Student: The target is a methyltransferase family protein from Bacillota: MSIEVIQGNALNLSIIEDKSYDIVLCFGHLYHLSKMEDRIKCISEVKRVCKDNGKMFFAFISNDMVITTETFLYNPNFLLEDSYNHKTFKVVDFPFIFHTVDDCRKLLKDSELNIISEVAADGLSELLQDKINKMDDESYEQWLIYHFYCCEKPEFLGTSNHLLFVAEK

The starting minibinder is: DDDDEFVVKVDDDGNFVAALNRKRRRRRDDDDDDDEEELYEFLLKLARKIRRASGGDDDDDDDDDSSRYFFVYDRSIARYILKYL

A model of the two together, with the target as the first chain:
């Protein structure tokens, strides 16, 4: 098993032939590309290199959990600042492009992809980091089991900092 | 070997597309449990590399080497890649 690392513009995967891979991972781009058209172009290239029966993985950062984690971990004044629209709760696109769960669904469905998993990839882990980092090993393993019980439940998606979507053509 | 190859494309900001091709199952030897464990450990290392590369963010916490809360994310990534591989 070998890994090739190719430095280049991820919006242009021209070195890779159509329908070449069983699994394609797209991490970082959808929360760094500020233009919707660039995000759509990125998804189009991911689709192109994926085999017809392949799976595509897309990472997002959740708009809604950011307000909680910023407030309680990093900036206690976040709720009083213009860091997000206080009527719509859209967080300003800096340093990342944040998506709600519905934003993620719409983007992938508009790209004609069939979503097969929606995953709360880390759940509350960042918010609870001080407590999680102090857990003994046995408790931590039980916490992970509980996390995996929760992570595909729709009611837990909006309180996860990172979202993972798995799709197929 | 050629059937189990990974291509990782990283831009100047550390954003990340990785492509995996695993067409061939083991047809000869029957130690499937040991091989699946090795694959899972590899996927955990890949998930950590992906998380670190795709951050692109200079505000990253300086505890990235041993903070077990980060590992919840890595485990989720590895689990779901293994599920669909």
């Amino acid at each position: 098993m070998s890994i090739e690392v190719i430095q280049g513009n991820a919006l242009n995967l021209s070195i890779i032939e159509d329908k070449s891979y069983d699994i394609v991972l797209c991490f970082g781009h959808l929360y760094h590309l500020s233009k919707m058209e660039d995000r759509i172009k990125c998804i189009s290239e991911v689709k192109r290199v994926c085999k017809d029966n392949g799976k595509m993985f897309f990472a997002f950062i959740s708009n809604d959990m950011v307000i909680t984690t910023e407030t309680f971990l990093y900036n206690p004044n976040f709720l009083l600042e213009d860091s997000y629209n206080h009527k719509t709760f859209k967080v300003v696109d800096f340093p990342f492009i944040f998506h709600t769960v519905d934003d993620c669904r719409k983007l992938l469905k508009d790209s004609e992809l069939n979503i097969i998993s929606e995953v709360a990839a880390d759940g509350l882990s960042e918010l609870l980091q001080d407590k999680i980092n102090k857990m003994d090993d046995e408790s931590y393993e039980q916490w992970l089991i509980y996390h995996f019980y929760c992570c595909e439940k729709p009611e837990f998606l909006g309180t996860s900092n990172h979202l993972l979507f798995v799709a197929e053509k | 070997d050629d059937d189990d190859e990974f291509v990782v494309k990283v831009d100047d900001d550390g954003n990340f597309v990785a492509a995996l091709n695993r067409k061939r199952r083991r047809r000869r030897d029957d130690d499937d449990d040991d091989d699946e464990e090795e694959l899972y450990e590899f996927l955990l290392k890949l998930a950590r590399k992906i998380r670190r590369a795709s951050g692109g963010d200079d505000d990253d916490d300086d505890d990235d080497d041993s903070s077990r809360y980060f590992f919840v994310y890595d485990r989720s990534i590895a689990r779901y890649i293994l599920k669909y591989l």

Tutor: All structures and effects on binding here are computed, not measured.

Student: How does V8M, F71M, I81V look for binding?

Tutor: Very poor; predicted binding deteriorates sharply. In the starting binder, V8 pairs its backbone with target E4 and I6, helical I81 rests on target L25 and F57, and F71 only grazes the target. The mutant cannot be placed reliably, so the cause is unclear.

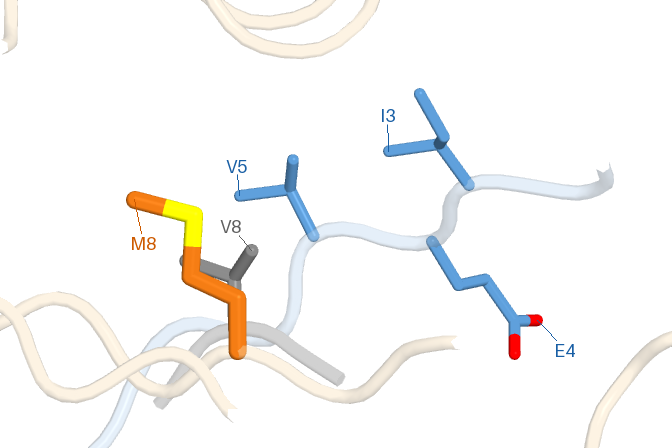
V8M beside target I3, E4 and V5, with the old side chain gray, the new orange and the target blue. Only one of the repeated predictions is pictured each time, with dashes for its possible hydrogen bonds; the text goes by what most predictions agree on, which may be fewer bonds.

Student: What's the likely effect of K9F, A18L, R68K?

Tutor: Likely no real change. F9 gives up lysine's hydrogen bonds but touches target I16, and L18 still pairs with target L25. K68 stays positive, preserving the salt bridge to target D137.

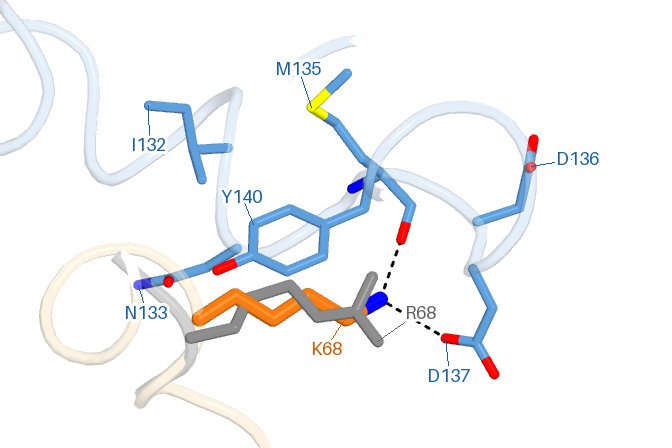
R68K near target I132, D137 and Y140.

Student: Quick sanity check on A18P, Y80K, I81Y: gain, loss, or wash?

Tutor: A large predicted loss, with no dependable binding arrangement. Proline lacks a backbone NH, which could disrupt pairing with target L25. Tyrosine may crowd I81's site against target L25 and F57, and Y80's ring leaves target V119 and L164. Any could be responsible.

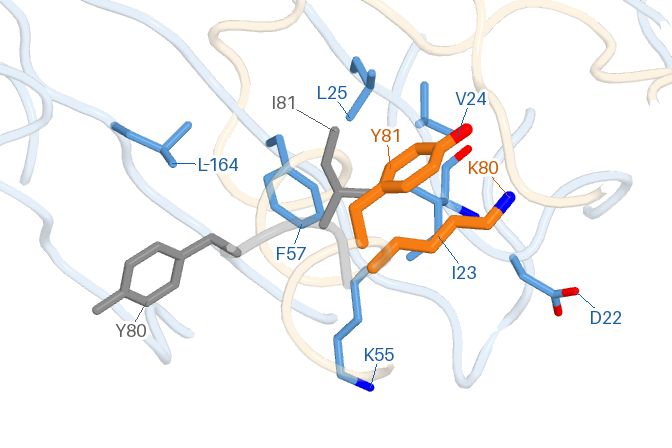
Y80K and I81Y laid onto the parent's pose, near target L25, F57 and L164.

Student: Does E5S, N21Y, K49L do anything to binding at all?

Tutor: Yes, it is predicted to strengthen it. The binder's N21, in its second strand, hydrogen-bonded to target S20; tyrosine instead lies against target M1 and I23 and pairs with the backbone of D22 and I23. Helical L49 reaches target I3, where lysine had no lasting contact, while S5 remains peripheral. Covering nonpolar surface plausibly helps. This becomes the parent sequence.

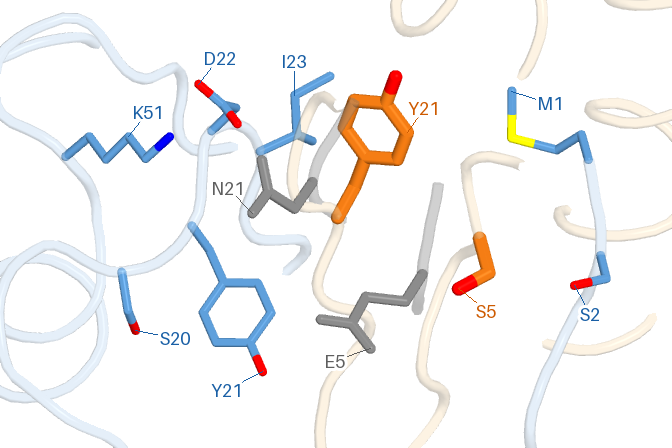
N21Y and E5S near target M1, S2, D22 and I23.

Student: True or false: A18V, L20V, R22I binds less tightly than the parent sequence.

Tutor: True, according to the prediction. The shorter V20 loses target V24, and I22 lacks the hydrogen bond R22 made to the backbone of target S20. V18 adds only glancing contacts.

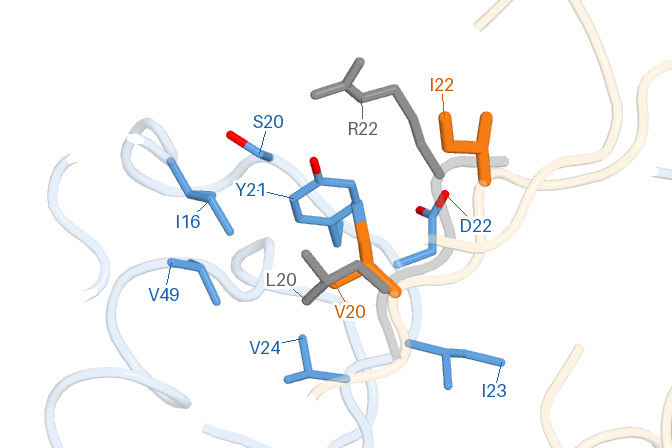
L20V and R22I near target S20, Y21 and V24.

Student: How does F16L, R22K, V72I look?

Tutor: Unremarkable, with predicted binding unchanged. L16 still touches target F27, and helical I72 exchanges target D122 and S125 for I132 and Y140. K22 also loses the bond to target S20, so that bond seems dispensable.

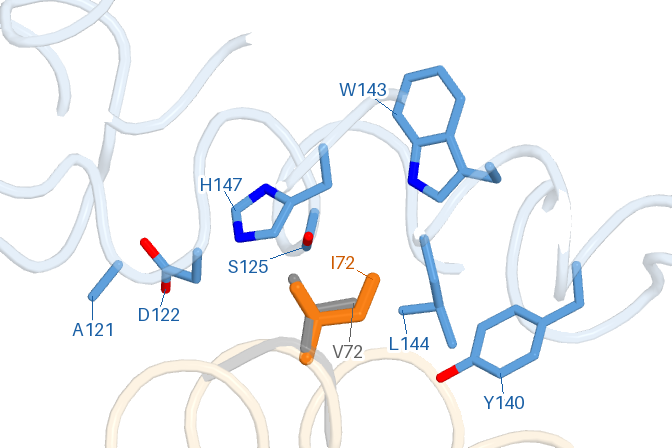
V72I near target D122, Y140, L144 and H147.

Student: What's the likely effect of R22E, F42L, L46G?

Tutor: Likely a loss in binding. In the first helix, L42 no longer reaches target S2, and G46 abandons target I3; glycine also tends to destabilize helices. E22 still touches target Y21 but reverses the charge beside target D22, which may contribute.

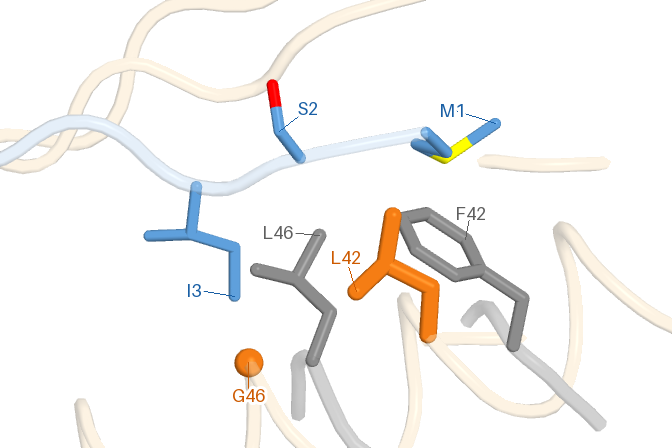
F42L and L46G beside target M1, S2 and I3.

Student: S66I, R68W, Y80K: gain, loss, or wash?

Tutor: Loss, as modelled. Uncharged W68 cannot keep the salt bridge to target D137. K80 forms one with target E152, replacing tyrosine's hydrogen bond, but leaves target C151, and binder Y84 loses its bond to target S117. Position 66 contributes little contact either way.

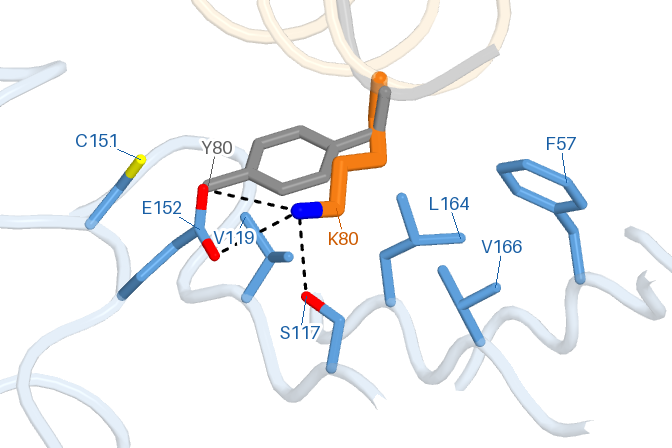
Y80K among target S117, V119, E152 and L164.

Student: Does A19S, Y21F, R22A do anything to binding?

Tutor: Yes, it is expected to weaken it. The second strand slips along the target: L20 takes over A19's pairing with target L25, and A22 takes over position 21's pairing with target D22 and I23. S19 bonds to target H29, while F21 moves toward target L13 and I16. The shifted alignment may fit less well.

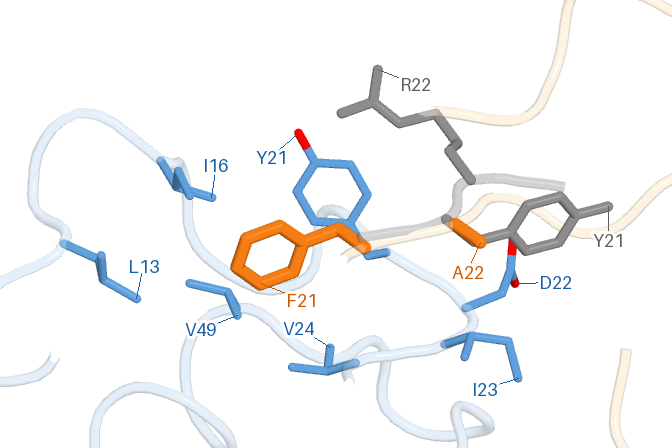
Y21F and R22A near target L13, I16, D22 and I23.

Student: True or false: D3N, L49I, L85A binds less tightly than the parent sequence.

Tutor: True; modelled binding falls. I49 loses leucine's contact with target I3, and terminal A85 scarcely reaches target I23. Position 3 makes no stable contact before or after, so reduced nonpolar coverage is the likelier explanation.

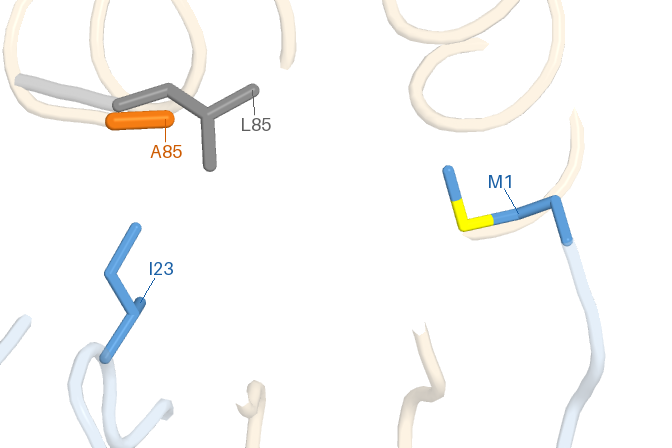
L85A beside target M1 and I23.

Student: How does V7H, A18L, R68K look?

Tutor: Promising: predicted binding improves, making this the parent sequence. In the first strand, H7 meets target E4, whereas valine touched I6. L18 reaches target L13, where alanine merely brushed L25, and K68 keeps arginine's contacts. A18L and R68K appeared earlier in a neutral mutant, so H7 or the changed background may matter.

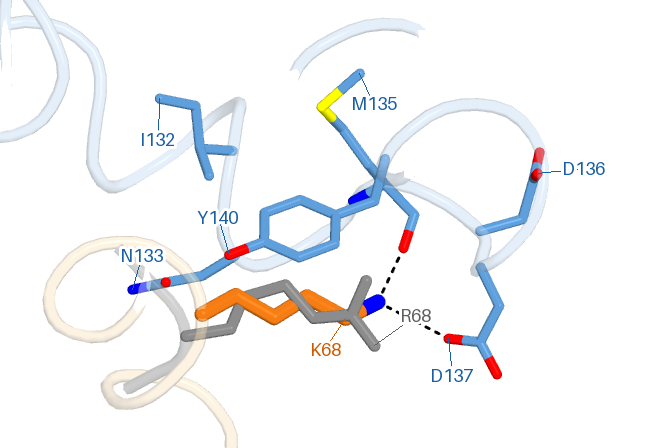
R68K beside target N133, D137 and Y140.

Student: What's the likely effect of D4W, V10F, A19W?

Tutor: Likely a large loss. W4 loses its faint contact with the start of the target chain, and F10 leaves target Q7. Backbone bonds from binder F6 to target S2 and binder D11 to target Q7 also disappear. F10 and W19 retain their strand pairing, so the contacts only partly explain the drop.

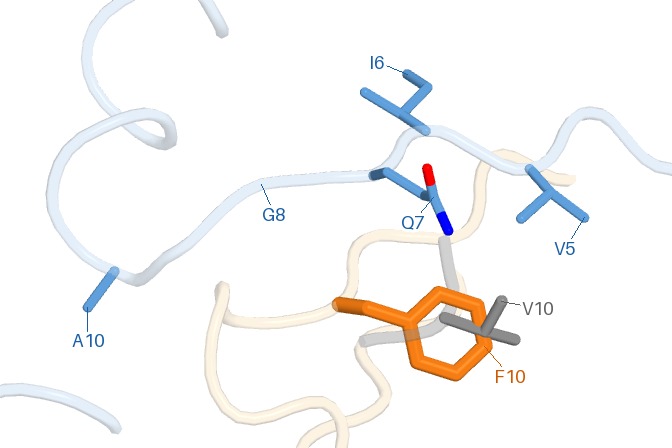
V10F beside target V5, I6, Q7 and G8.

Student: A19V, S54Q, F71Q: gain, loss, or wash?

Tutor: A predicted gain, giving a new parent sequence. Helical Q54 keeps serine's hydrogen bond to target Y31 and, being longer, adds one to the backbone of target F27. V19 stays against target L25, and valine suits strands. Q71, like phenylalanine, only grazes target Y140. Their separate contributions are unknown.

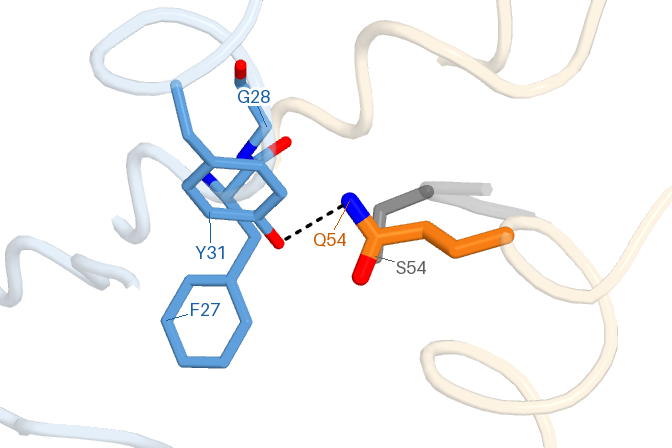
S54Q beside target F27, G28 and Y31.

Student: Does D3E, L18H, Y84F do anything to binding?

Tutor: Yes, it greatly weakens predicted binding. Without a hydroxyl, F84 keeps most of its packing but loses hydrogen bonds to target I116 and S117. H18 puts a polar ring beside target L13. New backbone-directed bonds, from H18 to target A10 and E3 to target M1, apparently do not compensate.

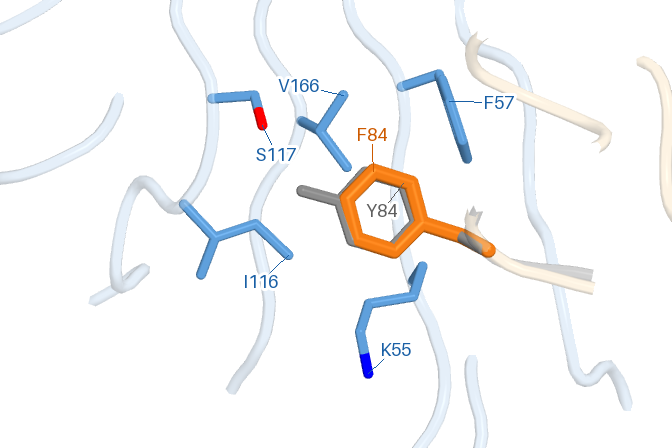
Y84F among target K55, F57, I116 and S117.

Student: True or false: V8I, L20G, Y21I binds less tightly than the parent sequence.

Tutor: True in the model. I8 loses valine's pairing with target E4 and I6. G20 leaves target Y21 and V24 and pairs with I6 instead, while I21 trades target M1 for I3. This suggests rearranged strands.

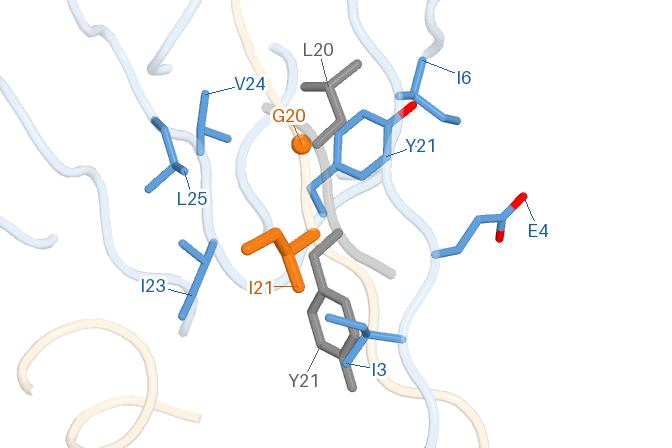
Y21I and L20G near target I3, I6, I23 and V24.

Student: How does D12E, Y21I, Y69W look?

Tutor: Poor; predicted binding deteriorates. E12 loses a faint contact with target Q7, and W69 keeps tyrosine's contacts. I21 gains target I3, V5 and L25 but leaves M1. Both Y21I mutants lose backbone bonds from binder D4 and F6 to target S2, hinting that tyrosine helps hold this end in place.

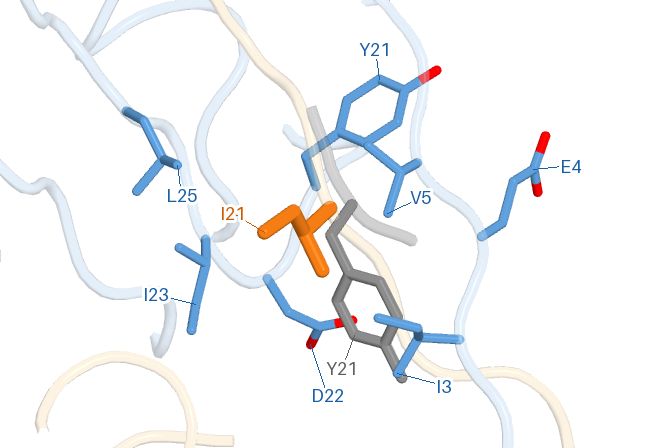
Y21I near target I3, V5, I23 and L25.

Student: Which design comes out best, and what does this target want?

Tutor: The best carries E5S, V7H, A18L, A19V, N21Y, K49L, S54Q, R68K and F71Q, and is predicted to bind far better than the start: DDDDSFHVKVDDDGNFVLVLYRKRRRRRDDDDDDDEEELYEFLLKLARLIRRAQGGDDDDDDDDDSSKYFQVYDRSIARYILKYL

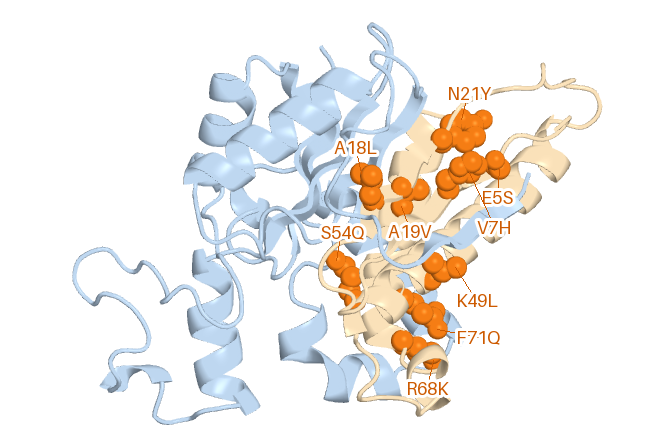
The final complex, with the target pale blue, the binder pale orange and changed side chains as orange spheres.

Tutor: The predictions favor binder strands that pair with target S2 to G8 and D22 to F27. Along them, they favor valine at binder positions 8, 10 and 19, leucine at 18 and 20, and tyrosine at 21. Binder F42, L46 and L49 cover the target's first residues, and Q54 supplies hydrogen bonds to target F27 and Y31.

On the last helix, they favor a positive residue at 68 for target D137, aliphatic side chains at 72 and 81, and tyrosines at 80 and 84 that both pack and hydrogen-bond, to target E152 and S117 respectively.

Since mutations come in groups, the cautions are inferences: avoid proline, glycine or bulky new rings in the paired strands, shrinking the nonpolar contacts, and removing the charge at 68 or the hydroxyl at 84.